A minibinder against a MoaD family protein

The target was a MoaD family protein from a Candidatus Bathyarchaeota archaeon.

Target sequence: MLKVQVKAFARIKDVLGSEVELEIHEDMTVGDLLNELIKKYGDAFKRQIFNPETGKLQSYVRILLNGRDIDFLNGLETRLNNGDVLALFPPIAGG

Starting binder: MVELLKELKELMEELEDNLRARIYLFALGNLVKQFIAEAEKNGKNPEKEGIKEAFKFFKEEYGDEFKDVMKEVKKDEPKLYKKIIKVIKKYQ

All structures and outcomes here are computed predictions, and none has been tested experimentally.

The first variant combined A27L and Q34N in the binder's second helix. Ala27 lay against target Phe89, while Gln34 touched target Tyr60 and Ile92 and hydrogen-bonded to the Ile92 backbone. Predicted binding was greatly reduced, and the binder could not be placed reliably. Leucine may have crowded Phe89, or the shorter asparagine may have fallen short of the backbone.

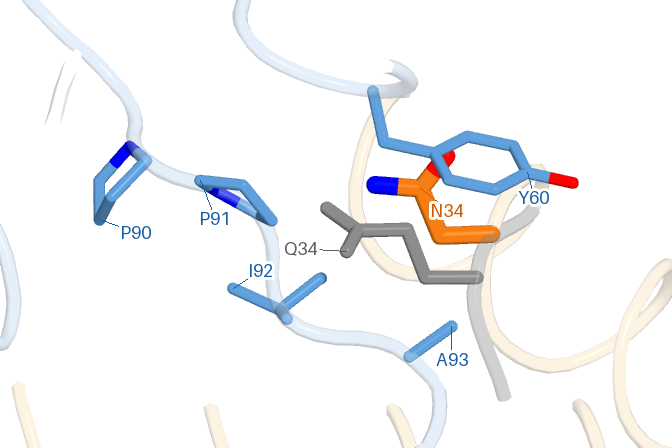
Q34N near target Tyr60 and Ile92, with the old side chain gray, the new one orange and target residues blue. Here and below, any dashes link polar atoms that lie close in one sampled model; the text goes by what most predictions agree on, which may be fewer bonds.

R22S, Q34R and Y62R changed Gln34 and two other hydrogen-bonding residues. Arg22 bonded to the backbone of target Gly67, and Tyr62, in the third helix, bonded to that of target Ala10 while resting on Phe9. This was a far poorer predicted binder, with no dependable placement. Disturbing these widely spaced anchors together was probably too much.

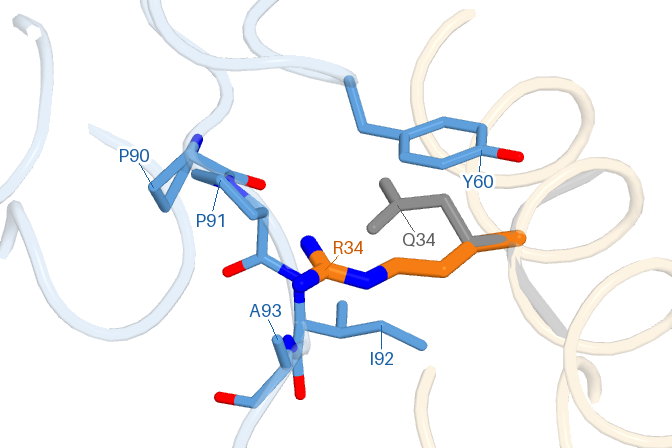
Q34R, superimposed on the starting pose, near target Tyr60 and Ile92.

I23L and Q34V paired another change at Gln34 with one at Ile23, which sat against target Phe9 and Ala87. The pair was predicted to impair binding. Leu23 kept both contacts, whereas Val34 touched only Ile92. Valine has no side-chain amide, so the lost hydrogen bond and Tyr60 contact were the likelier cause.

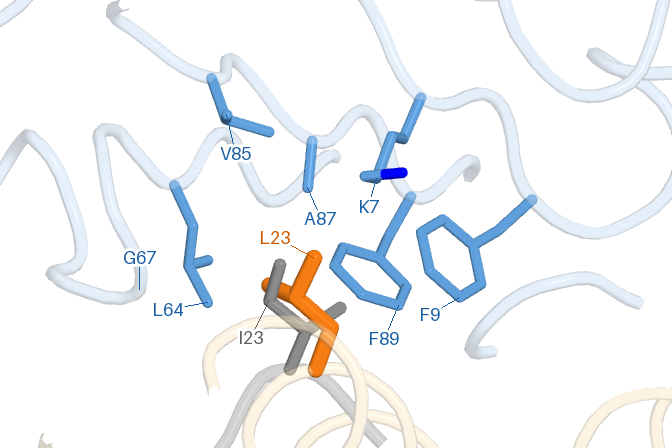
I23L beside target Phe9 and Ala87.

R22F, F26P and E61M came next. Arg22 engaged target Gly67, Phe26 nestled among target Arg62, Leu64 and Phe89, and Glu61 grazed target Lys13. The edits were predicted to be severely damaging, and no clear binding mode emerged. Proline was the chief suspect, since it removes a central aromatic ring and tends to break a helix.

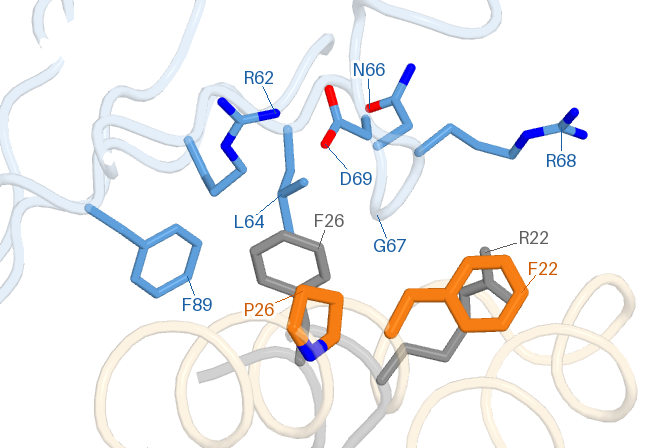
R22F and F26P near target Arg62, Leu64, Gly67 and Phe89.

I23E and A27G altered the binder residues facing target Phe9, Ala87 and Phe89. Predicted binding improved, and this variant became the current lead. Glu23 retained Ala87 and formed a salt bridge with target Lys7, while Gly27 only brushed Phe89. Elsewhere, binder Asn30 hydrogen-bonded to the backbone of target Tyr60, and binder Glu65 paired with target Lys13. Charge complementarity and a closer approach of the helix could both have helped.

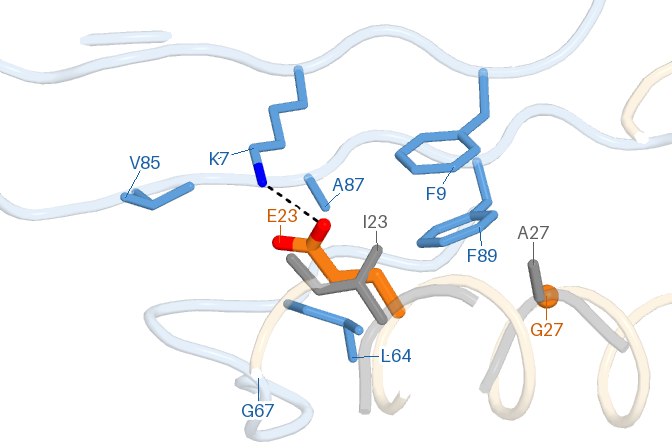
I23E and A27G near target Lys7, Ala87 and Phe89.

G27L and K33M replaced the glycine near target Phe89 and a lysine close to the like-charged target Arg62. The result was a much poorer predicted binder. Leu27 reached target Phe9 and Phe89, and Met33 skimmed Tyr60 and Arg62, but binder Glu65 lost its salt bridge. As in the first variant, leucine at 27 may have wedged the helix away.

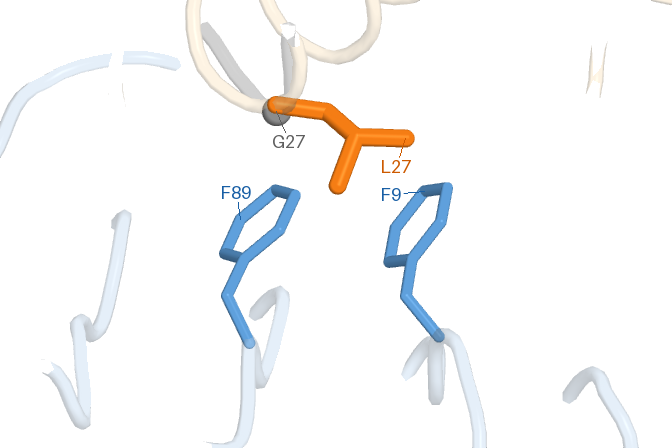
G27L beside target Phe9 and Phe89.

K33R, F57L and E61Y changed that lysine again, along with Phe57, which leaned on target Ile92, and Glu61, at the edge of target Ala10 and Lys13. Predicted binding fell sharply. Arg33 remained near target Arg62, Leu57 scarcely reached Ile92, and Tyr61 settled against Ala10 and Ile92. The new ring apparently could not compensate for the one removed.

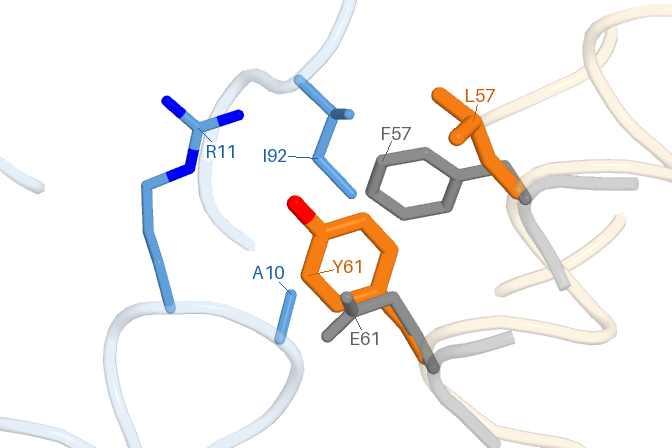
E61Y and F57L near target Ala10 and Ile92.

L19V and K33I shortened a leucine touching target Asn66 and Val85 and removed the charge near target Arg62. They were predicted to be advantageous, and both were carried into the current lead. Val19 kept only Asn66, Ile33 met target Tyr60, and binder Arg22 and Glu23 made further contacts, though Asn30 lost its hydrogen bond. Relieving repulsion may have helped, but Met33 had also removed that charge in an unsuccessful variant.

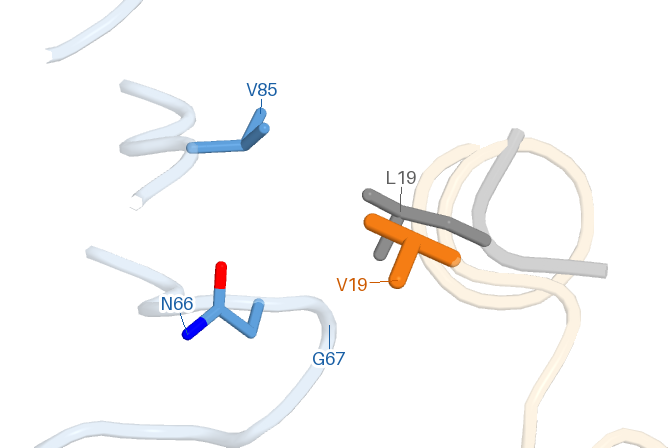
L19V near target Asn66 and Val85.

F35Y and F57Y each added a hydroxyl to a ring touching target Ile92. Predicted binding was essentially unchanged, and the current lead stayed. Tyr35 held the contact, while Tyr57 gave it up and lightly touched target Ala10. There seemed to be room for the hydroxyls, but no evident benefit.

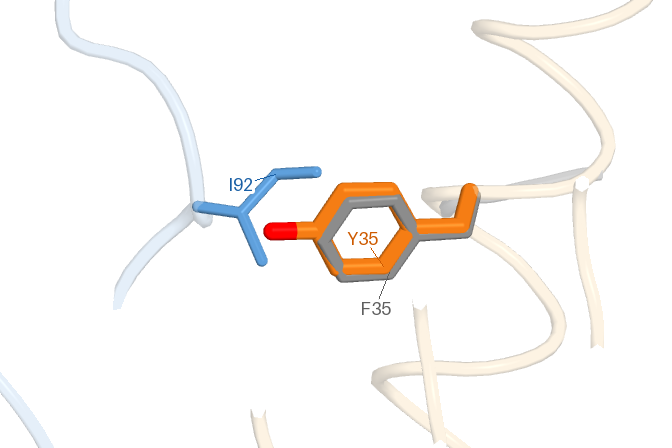
F35Y beside target Ile92.

M12Q, V19K and F35M involved Met12, a first-helix residue grazing target Gly67, Val19 against target Asn66, and Phe35 against target Ile92. The set was predicted to impair binding badly. Gln12 and Met35 made no lasting contact, and Lys19 hardly met Asn66. Flexible or polar side chains probably held these nonpolar contacts less well.

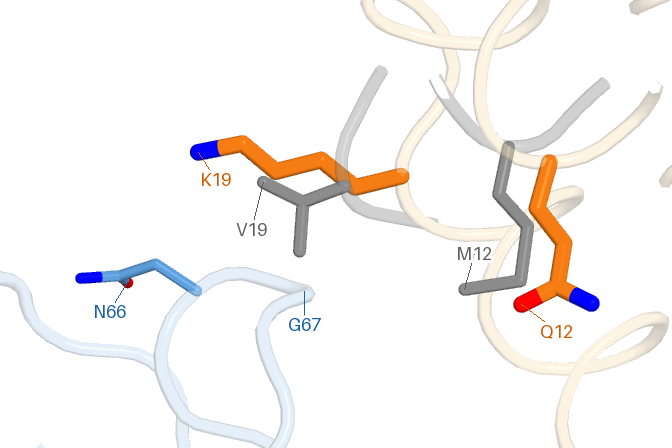
V19K and M12Q near target Asn66 and Gly67.

L31Y and Q34D enlarged a leucine at the fringe of target Ile92 and put an acid in place of the glutamine spanning target Tyr60, Pro91 and Ile92. Predicted binding was strongly reduced. Tyr31 gained Ile92 as binder Phe35 lost it, and Asp34 still hydrogen-bonded to the Ile92 backbone but left Tyr60 and Pro91. A hydrogen bond alone was apparently insufficient, although Tyr31 may also have crowded the site.

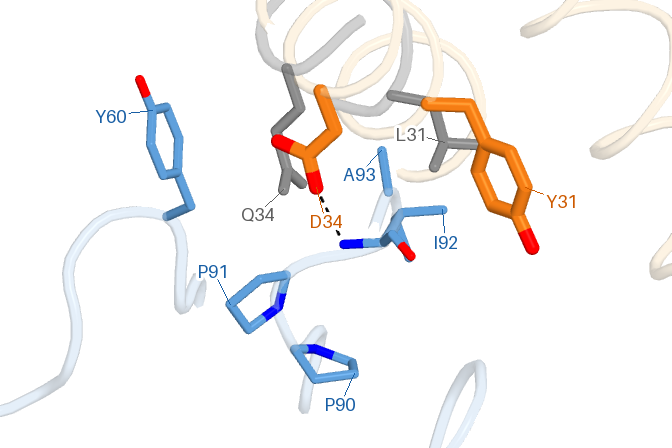
Q34D and L31Y near target Tyr60, Pro91 and Ile92.

F35Y returned with E72N, at a third-helix position lacking any stable target contact. The pair was predicted to be tolerated, without displacing the current lead. Tyr35 again touched target Ile92, and Asn72 stayed clear. Binder Glu23 lost its salt bridge while binder Arg20 gained one with target Glu19, so the shifts may have cancelled.

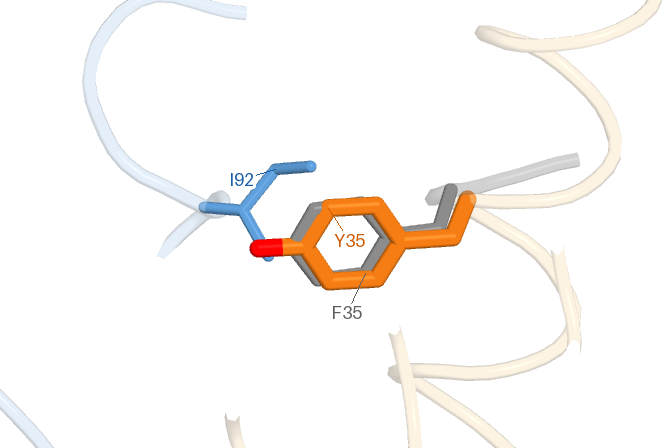
F35Y next to target Ile92.

V19I and R22V changed the residues facing target Asn66 and Gly67, including the arginine close to the like-charged target Arg68. Predicted binding hardly changed, and neither edit was kept. Ile19 retained Asn66, and Val22 touched Gly67 without a hydrogen bond. The arginine was therefore dispensable here, perhaps because losing its repulsion offset losing its bond.

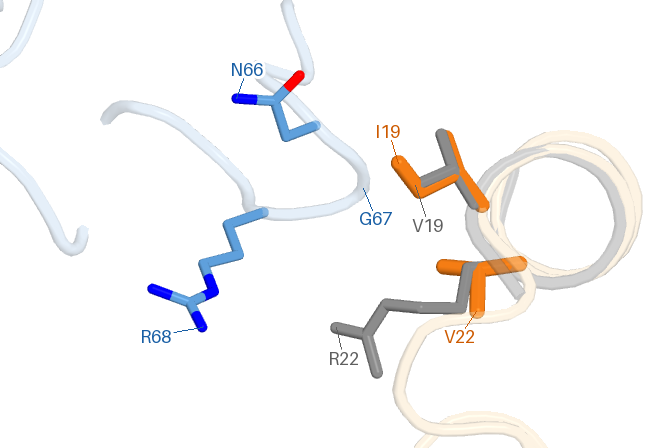
R22V and V19I near target Asn66, Gly67 and Arg68.

M12Q, R22A and Q34V altered the methionine and arginine by target Gly67 and the glutamine by target Ile92. This variant was a far poorer predicted binder and had no trustworthy pose. Val34 again could not supply a side-chain hydrogen bond, and the other edits may have loosened the opposite end of the interface.

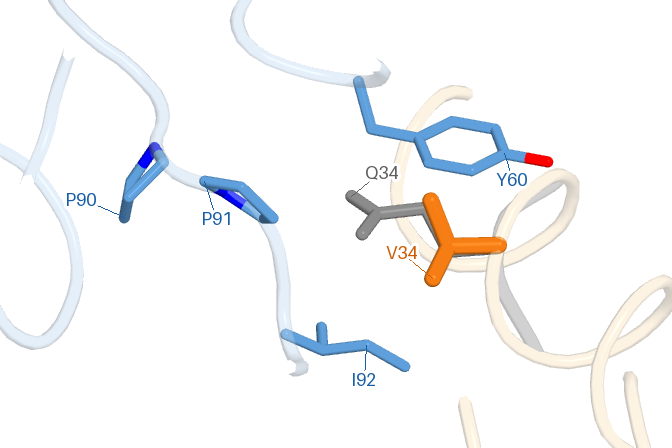
Q34V, superimposed on the current lead's pose, near target Tyr60 and Ile92.

E23R and F35M reversed the charge paired with target Lys7 and removed a ring from target Ile92. They were predicted to be highly damaging, leaving the binder's position uncertain. Arginine would be expected to repel Lys7, and Met35 had already failed to hold Ile92 once.

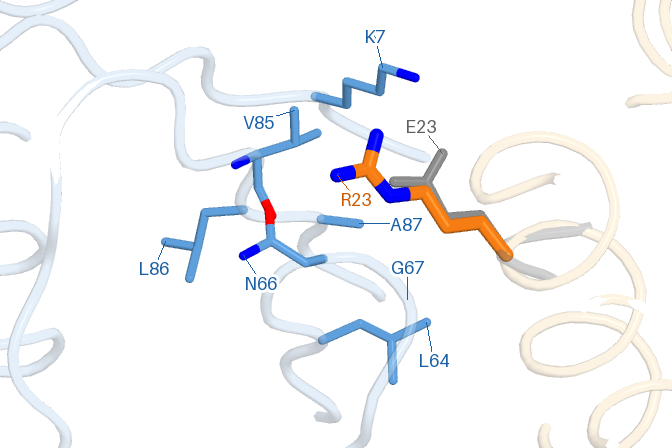
E23R, superimposed on the current lead's pose, near target Lys7 and Ala87.

V19S, R22Q and F57L replaced the residues touching target Asn66, Gly67 and Ile92, respectively. Predicted binding dropped steeply, and no reliable complex was obtained. Because position 22 had accepted valine, the polar Ser19 and smaller Leu57 were plausible causes, though glutamine could not be excluded.

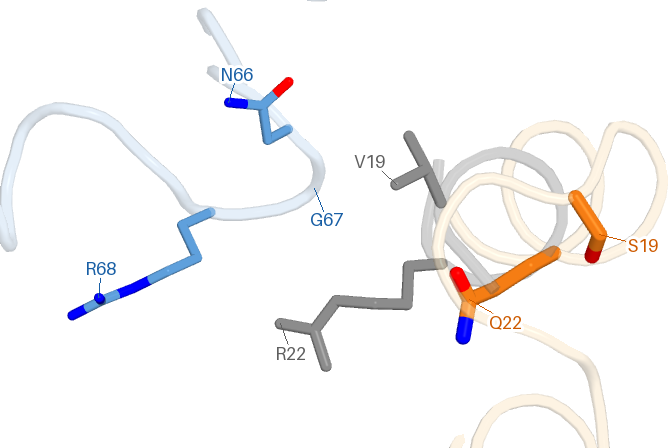
R22Q and V19S near target Asn66, Gly67 and Arg68.

L31A, F35Y and N45D changed the leucine skirting target Ile92, the phenylalanine against it, and a loop residue with no persistent target contact. Together they were predicted to improve binding and became the current lead. Ala31 still grazed Ile92, Tyr35 kept its contact, and Asp45 remained uninvolved. Binder Glu23 gained target Phe9, while Ile33 left target Tyr60. Tyr35 had appeared in two neutral variants, pointing to the other edits or the combination, but the contacts did not explain the gain.

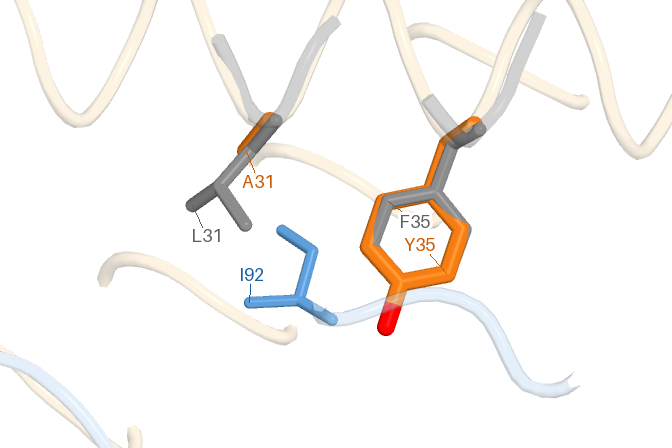
F35Y and L31A beside target Ile92.

Q34W and A37L enlarged Gln34, now hydrogen-bonded to the backbones of target Ile92 and Ala93, and an alanine just reaching target Tyr60. Predicted binding was much reduced. Trp34 covered Tyr60, Ile92 and Ala93 without those bonds, and Leu37 made no sustained contact. Bulk seemed a poor substitute for the amide.

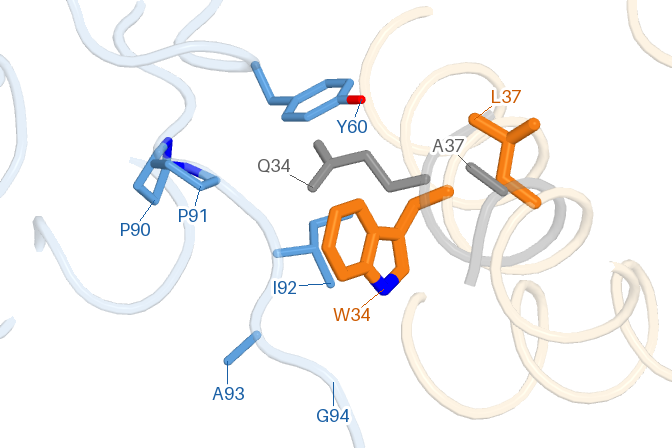
Q34W and A37L near target Tyr60, Ile92 and Ala93.

Y24I and A37I replaced a tyrosine resting on target Phe9 and the alanine near target Tyr60. The pair was predicted to be very damaging. Ile37 gained firmer contact with Tyr60, but Ile24 only skimmed Phe9, and binder Glu65 switched from target Lys13 to Lys7. Lost aromatic contact or crowding at 37 could have been responsible.

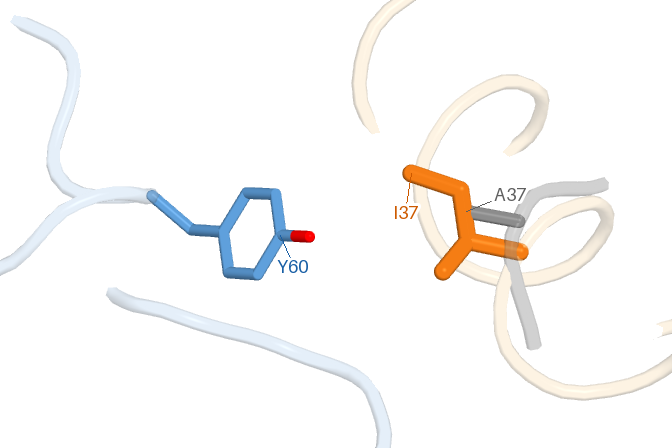
A37I beside target Tyr60.

The best design was thus the one made with L31A, F35Y and N45D, which also carried L19V, I23E, A27G and K33I. It had a confidently modelled interface and was a far better predicted binder than the start.

Final binder: MVELLKELKELMEELEDNVRAREYLFGLGNAVIQYIAEAEKNGKDPEKEGIKEAFKFFKEEYGDEFKDVMKEVKKDEPKLYKKIIKVIKKYQ

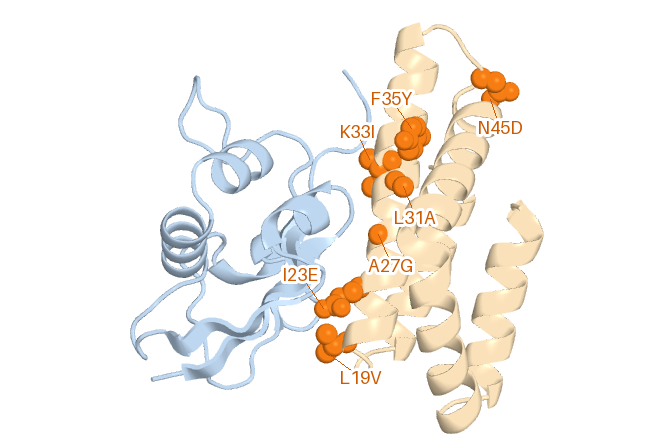
The final complex, with the target pale blue, the binder pale orange and side chains that differ from the start as orange spheres.

The predictions favored a binder that laid aromatic rings on the target's exposed hydrophobic residues: Tyr24 and Tyr62 on target Phe9, Phe26 among target Arg62, Leu64 and Phe89, and phenylalanine or tyrosine at 35 and 57 around target Ile92. They also favored Gln34, whose amide reached the target backbone at Ile92 and Ala93. Every variant replacing it did worse, although always alongside other edits.

Acidic Glu23 and Glu65 complemented target Lys7 and Lys13. Position 19 suited a branched nonpolar residue beside target Asn66, and position 22 accepted arginine or valine against target Gly67. The best design kept positions 27, 31 and 37 small and position 33 uncharged. The predictions argued against bulk at those small positions, positive charge at 23, polar residues at 19, proline at 26, and aliphatic replacements for the rings, with the caution that no edit was tested alone.